The target is an archaeal RNA-binding protein of the YhbY family, or possibly one domain of it. The binder is a nanobody, numbered sequentially along its chain rather than by an antibody scheme.

Target sequence: MSSEFPPGLKKRANQLPPSIRVGKSGLTEKAINEIKARLEKKELIKVKFLNTAINGNKKELFKELAERTDSVLVLTVGFTASLYKKKSAK

Starting nanobody: QVQLQESGGGLVQAGGSLRLSCAASGSISGKYITGWYRQAPGKEREFVAGIHRAGVTVYADSVKGRFTISRDNAKNTVYLQMNSLKPEDTAVYYCAVAKLLLVDGTYTPSANPDYWGQGTQVTVSS

Folding the sequences together gives this model.
Amino acid sequence: MSSEFPPGLKKRANQLPPSIRVGKSGLTEKAINEIKARLEKKELIKVKFLNTAINGNKKELFKELAERTDSVLVLTVGFTASLYKKKSAK
Amino acid sequence: QVQLQESGGGLVQAGGSLRLSCAASGSISGKYITGWYRQAPGKEREFVAGIHRAGVTVYADSVKGRFTISRDNAKNTVYLQMNSLKPEDTAVYYCAVAKLLLVDGTYTPSANPDYWGQGTQVTVSS
Repeated sequence: MSSEFPPGLKKRANQLPPSIRVGKSGLTEKAINEIKARLEKKELIKVKFLNTAINGNKKELFKELAERTDSVLVLTVGFTASLYKKKSAK
Repeated sequence: QVQLQESGGGLVQAGGSLRLSCAASGSISGKYITGWYRQAPGKEREFVAGIHRAGVTVYADSVKGRFTISRDNAKNTVYLQMNSLKPEDTAVYYCAVAKLLLVDGTYTPSANPDYWGQGTQVTVSS
């Protein structure tokens, strides 16, 4: 059983600087909507959580992020999560 | 609630092709993967292929390279193109919606889907 990302996606994610930061307010509706909008324009983005945003299980927070933005986690490093969502045709 | 309607099953000669369709009614959130499971007589049900709304696909090793899963977001429909069919592909094929799990860096469908279709028979004759 194998999942498939576009070729080179993990490598691109590893070289990508964070484009959005999430602070102590966490994954508010405003934050989720901003992340969704960025994913509609760029299929791959990196989100950095400030230390104050992580007040529990980091893995669960990243899972929530991916689920609420209809995207998938490609790479996680420290407090960063790289998200992928294939653009809709047209 | 999610309701799933399969179509496209049938009888085909070995080496042939079939295309299955699964139309979903209802909303399927980003924590789920939609796809196909199959059950041959006397065997356990097994995962075949799945697709997430982010465009990520998952295939069983036995079908990779022969089967292609795709999604039409506008129609809320998932397709399974089955090429190079073999007699061992004979089974009832079920459309299903399962939670998508992340296990040790790999996305894997849950073993227990939350929603099932009624199934469609695929028979591959030699």

The site combines the target's N-terminal stretch, Met1 to Phe5, with a helix end and the loop and strand that follow, Ala66 to Leu73, and a neighbouring segment around Lys85. All structures and binding outcomes here come from computation, and none has been measured. Each design mutates the current lead, initially the starting nanobody.

## Design 1: Y107L

Tyr107, in CDR3, rests against target Phe5 and Val72 and hydrogen-bonds to the backbone of Leu73. For Y107L, we'd expect weaker binding than the current lead's. No reliable bound structure emerges. Leucine lacks both the broad ring and the hydroxyl, and either loss could matter.

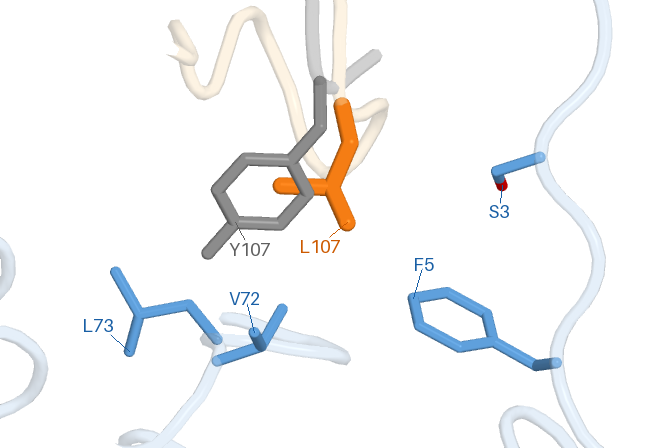
Y107L beside target Phe5, Val72 and Leu73, with the old side chain gray, the new one orange and target residues blue. Here and below, any dashes link polar atoms that lie close in one sampled model; a bond that most other predictions lack is treated as absent in the text.

## Design 2: A54V

Ala54, in CDR2, nestles among target Ser71, Val72 and Lys85 and makes a backbone hydrogen bond with Lys86. Set against the current lead, A54V is predicted to bind less well. Its placement is uncertain, but branching so near the backbone may crowd this spot.

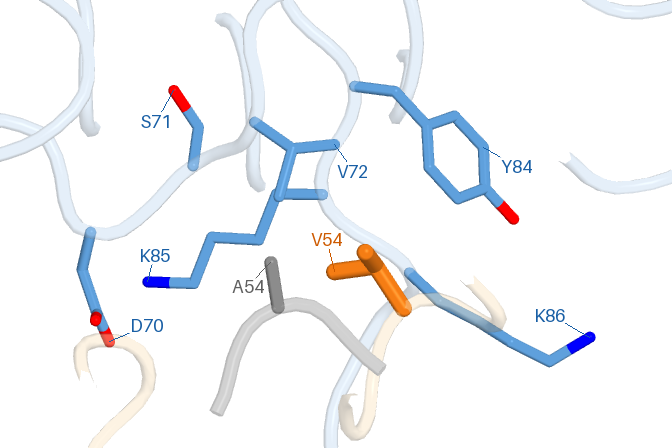
A54V with target Ser71, Val72, Lys85 and Lys86.

## Design 3: L102W

Leu102, in CDR3, only grazes target Leu73. The binding outlook for L102W is likely neutral. Tryptophan reaches target Leu73 and Val74, while binder Gly105 and Thr106 gain hydrogen bonds to target Lys10 and Ser3. These additions bring no evident benefit, so the mutation is left behind.

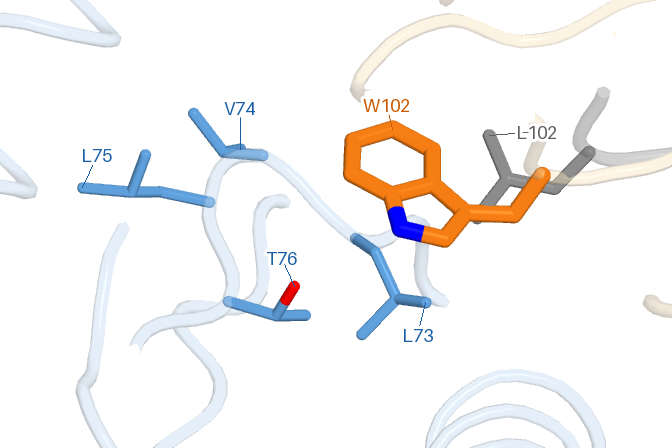
L102W with target Leu73 and Val74.

## Design 4: V58I + T108V

Val58, in CDR2, lies against target Met1 and Ser3, and Thr108, in CDR3, brushes Met1. With V58I + T108V, the complex is predicted to be tighter, and this becomes the current lead.

Ile58 keeps the same partners and Val108 settles against Met1, though binder Tyr59 loses its packing with target Glu4. More hydrocarbon around the methionine may help, but neither mutation can be credited alone.

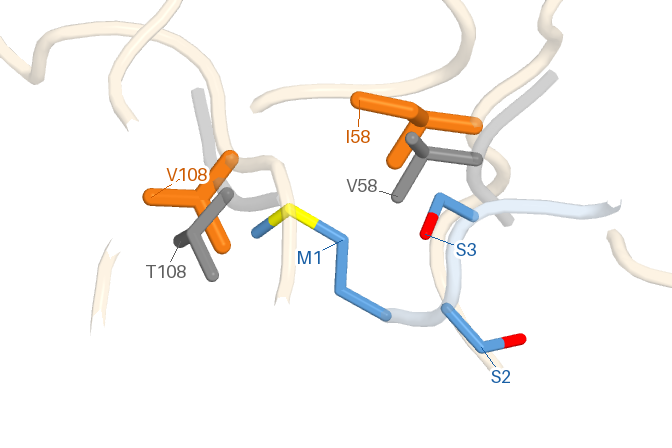
V58I + T108V with target Met1, Ser2 and Ser3.

## Design 5: L102T

Binder Leu102 still makes only glancing contact with target Leu73. For L102T, we'd expect weaker binding than the current lead's. Threonine has no lasting contact with the target. Since tryptophan is tolerated, a sizeable hydrophobic side chain may be useful here, perhaps to support the loop.

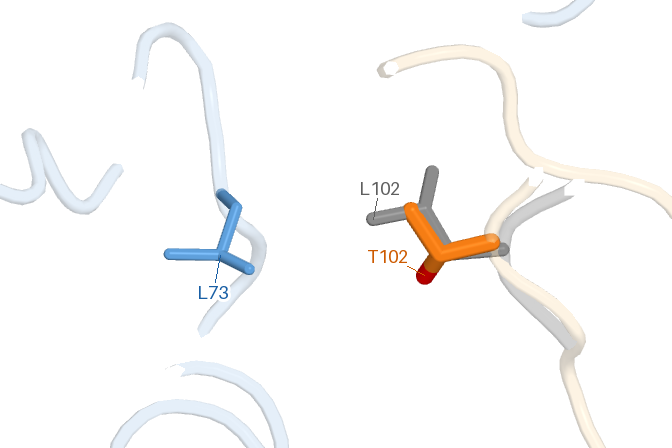
L102T near target Leu73.

## Design 6: L100W

Leu100, in CDR3, lightly touches target Val72. Against the current lead, the predicted binding of L100W is inferior. Tryptophan presses on Val72 and binder Ile58 gains contact with target Ser2, but binder Tyr107 loses target Phe5. The bulky ring may disturb a more valuable contact than it creates.

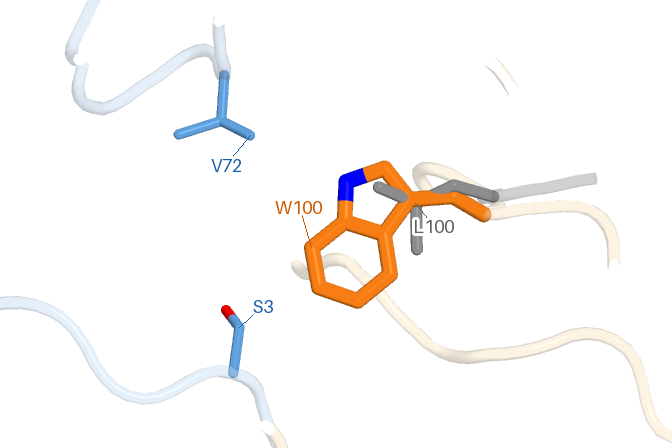
L100W with target Ser3 and Val72.

## Design 7: A54Q

Binder Ala54 sits against target Ser71, Val72 and Lys85, its backbone bonded to Lys86. The outlook for A54Q is likely neutral, and the current lead stays.

Glutamine contacts target Val72, Tyr84 and Lys85 and hydrogen-bonds to the Lys86 backbone. Binder Leu102 gains packing, while Lys31, His52 and Val56 each lose some, so the changes may cancel. Unlike valine, glutamine is unbranched near the backbone, which could explain why it fits.

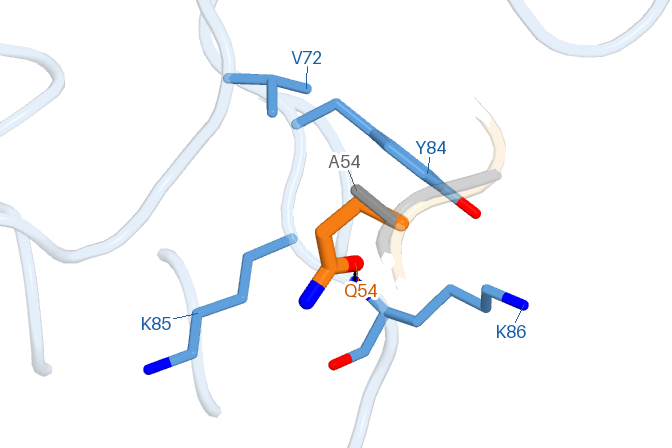
A54Q with target Val72, Tyr84, Lys85 and Lys86, the old binder overlaid on the new pose.

## Design 8: V56L

Val56, in CDR2, contacts target Phe5, Val72 and Tyr84. When V56L is introduced, the model predicts a tighter complex, making this the current lead.

Leucine keeps Phe5 and Val72 but gives up Tyr84, and binder Arg53 loses a salt bridge to target Asp70. The contacts alone don't explain the gain, though leucine's longer reach may fit the hydrophobic patch better.

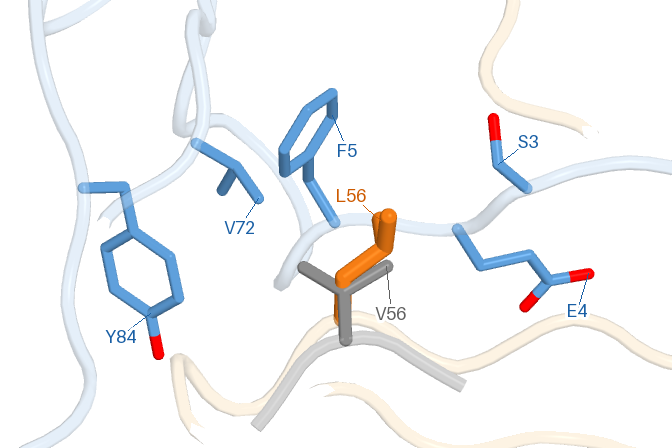
V56L with target Phe5, Val72 and Tyr84.

## Design 9: R53I

Arg53, in CDR2, now leans on target Asp70 without a salt bridge. For R53I, we'd expect stronger binding than the current lead's, and the mutation is kept. Isoleucine also lies against Asp70. It may provide similar packing without the cost of restraining a long, charged side chain.

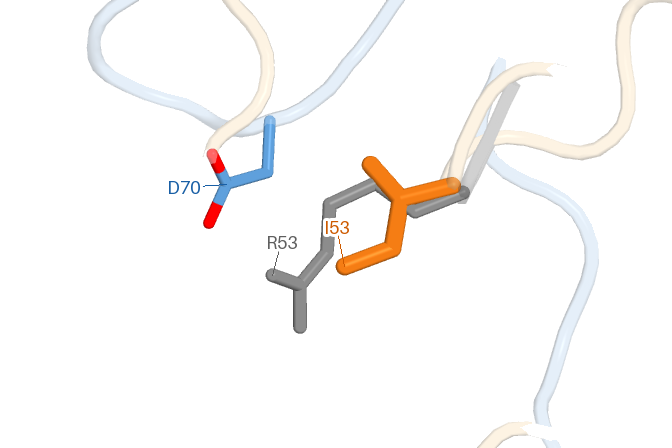
R53I beside target Asp70.

## Design 10: S110A

Ser110, in CDR3, has no persistent target contact. In predicted binding, S110A is indistinguishable from the current lead, which stays. Alanine makes no steady contact either, suggesting that the hydroxyl contributes little.

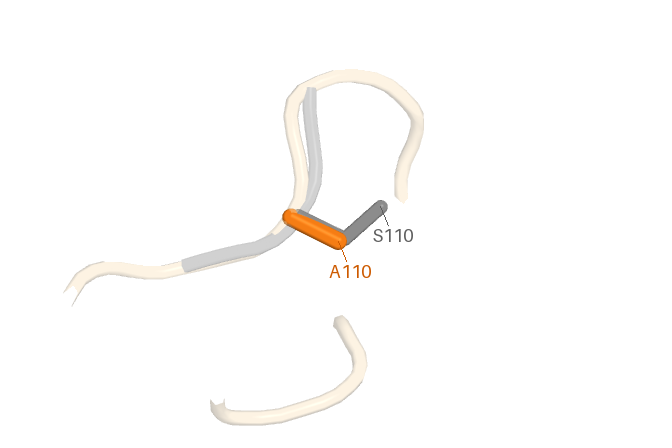
S110A, with no target residue close enough to draw.

## Design 11: S29R

Ser29, in CDR1, just reaches target Asp70. The binding outlook for S29R is likely positive, and it becomes the current lead. Arginine lies along Asp70 and forms a salt bridge with it. That attraction apparently outweighs the nearby positive charge of target Lys36.

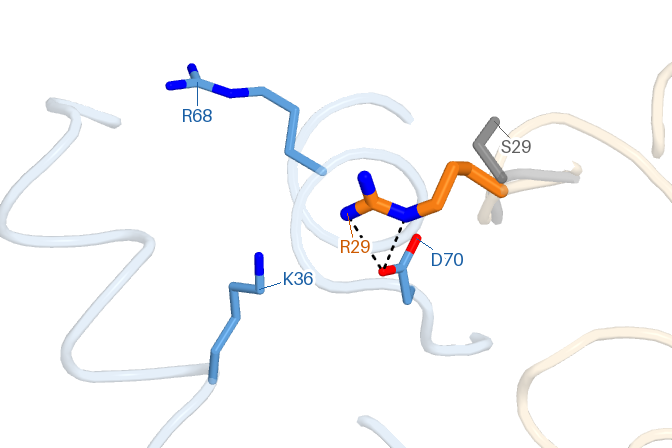
S29R with target Lys36, Arg68 and Asp70.

## Design 12: T57K + Y107S

Thr57, in CDR2, pairs its backbone with that of target Glu4. Binder Tyr107 covers target Phe5, Val72 and Leu73 and bonds to the Leu73 backbone. With T57K + Y107S, the predicted complex is far weaker.

Lys57 preserves the backbone bond, but Ser107 only skims the target. Binder Lys64 also loses its salt bridge to Glu4, and binder Ala54 slips off Val72. Losing the tyrosine is a plausible cause, given Y107L, but the lysine may share the blame.

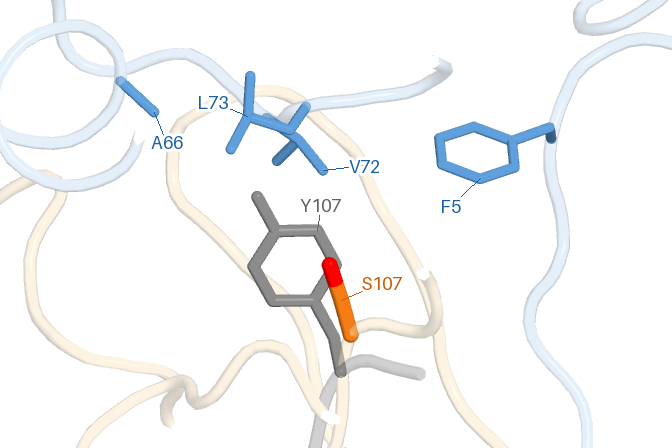
Y107S with target Phe5, Val72 and Leu73.

## Design 13: G30H

Gly30, in CDR1, hydrogen-bonds through its backbone to target Asp70. For G30H, we'd expect much weaker binding than the current lead's.

Histidine contacts target Ala66, Glu67 and Asp70 and bonds to the backbones of Ala66 and Ser71. However, the original bond disappears, as does binder Arg29's salt bridge. Accommodating a side chain seems to disrupt the loop's hold on Asp70.

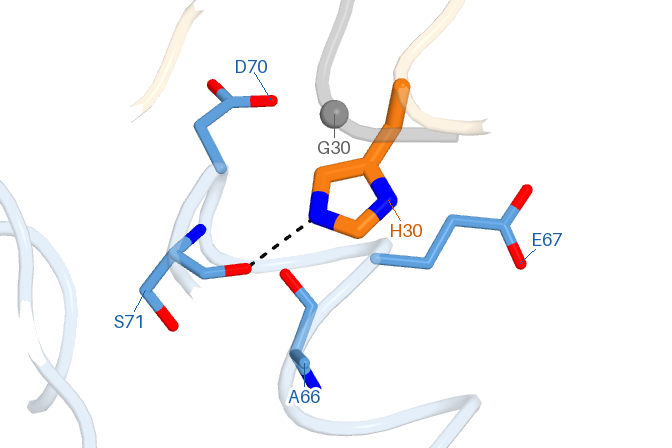
G30H with target Ala66, Glu67, Asp70 and Ser71.

## Design 14: G30R

G30R replaces the same binder glycine, whose backbone bonds to target Asp70. Compared with the current lead, its predicted binding is greatly inferior, and no dependable pose is found. Despite the acidic residues nearby, glycine's small size or backbone freedom probably matters more than added charge.

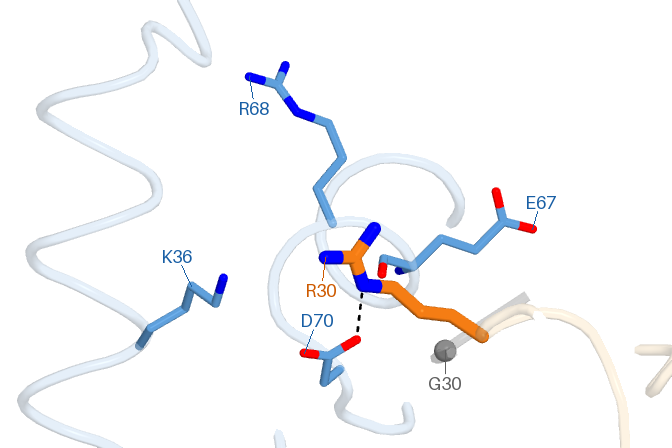
G30R with target Lys36, Glu67, Arg68 and Asp70.

## Design 15: G30H + H52N

Binder Gly30 bonds to target Asp70, while His52, in CDR2, rests on target Ser71 and Val72. The outlook for G30H + H52N is likely strongly negative.

The nanobody shifts, with His30 against target Asp70, Ser71 and Lys85 and Asn52 scarcely reaching Val72. Binder Lys31 and Ile53 lose their packing. G30H alone already fares very poorly, so the effect of H52N remains unclear.

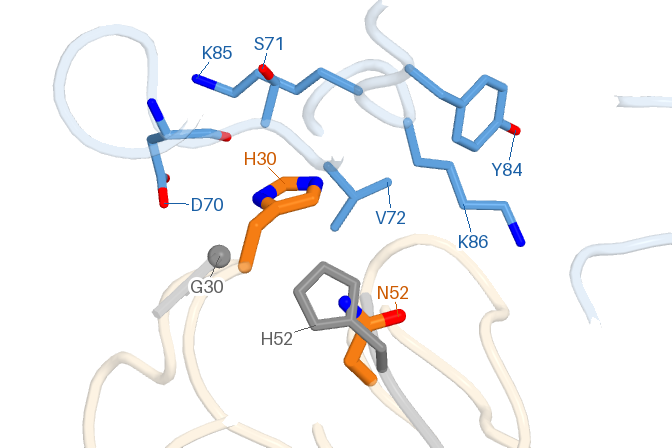
G30H + H52N with target Asp70, Ser71, Val72 and Lys85, the old binder overlaid on the new pose.

## Design 16: I58V + V108T

Binder Ile58 contacts target Met1 and Ser3, and binder Val108 contacts Met1. When I58V + V108T restores the original residues, the predicted complex is about as tight, and the current lead stays.

Val58 keeps both partners, while Thr108 only brushes Met1. The pair's earlier advantage may be modest, or may matter less alongside the later mutations.

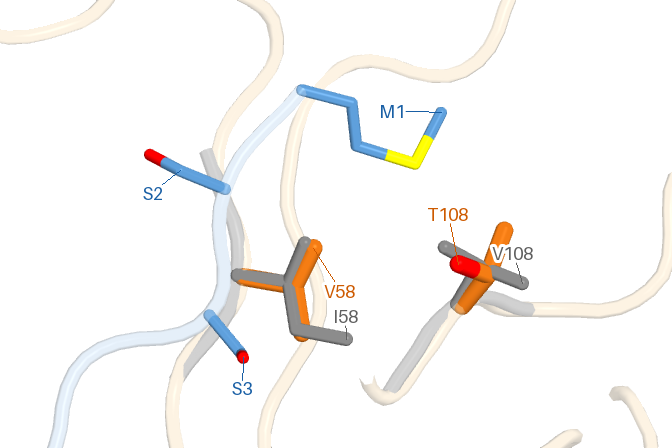
I58V + V108T with target Met1, Ser2 and Ser3.

## Design 17: L56F

Binder Leu56 now touches target Ser3, Phe5 and Val72. For L56F, we'd expect binding on par with the current lead's, so leucine stays. Phenylalanine adds target Glu4, but binder Tyr107 loses target Phe5 and binder Val108 loses target Met1. The ring seems to gain contact at its neighbours' expense.

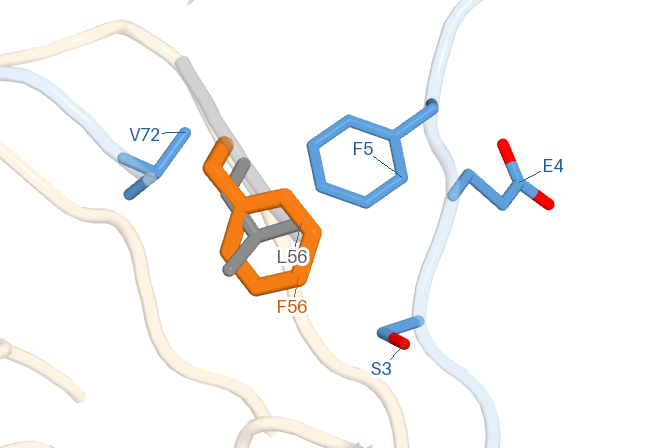
L56F with target Ser3, Glu4, Phe5 and Val72.

## The resulting nanobody

Design 11 is the best overall, carrying S29R + R53I + V56L + V58I + T108V. It is predicted to bind far better than the starting nanobody, with a confidently modelled interface.

Final sequence: QVQLQESGGGLVQAGGSLRLSCAASGSIRGKYITGWYRQAPGKEREFVAGIHIAGLTIYADSVKGRFTISRDNAKNTVYLQMNSLKPEDTAVYYCAVAKLLLVDGTYVPSANPDYWGQGTQVTVSS

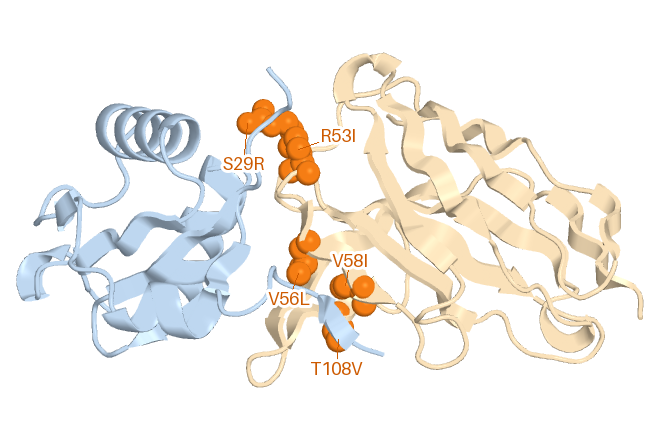
The whole final complex, with the target pale blue, the binder pale orange and side chains that differ from the start as orange spheres.

## What this target wants

The predictions favor hydrophobic cover over target Phe5 and Val72, supplied by tyrosine at binder position 107 and leucine or phenylalanine at 56. Around target Asp70, they favor arginine at binder position 29, glycine at 30 and isoleucine at 53. Alanine suits position 54, with glutamine tolerated.

The target's N-terminus is held by backbone bonds from binder Thr57, Tyr59 and Asp61's side chain bonding to the Met1 backbone, along with Lys64's salt bridge to target Glu4. Nonpolar binder residues surround Met1, although the preference for Ile58 and Val108 is uncertain.

The predictions argue against replacing binder Gly30 or Tyr107, and against valine at 54, tryptophan at 100 or threonine at 102. Extra bulk often just trades one contact for another, so the favored mutations are those that leave the main hydrophobic patch and backbone hydrogen bonds intact.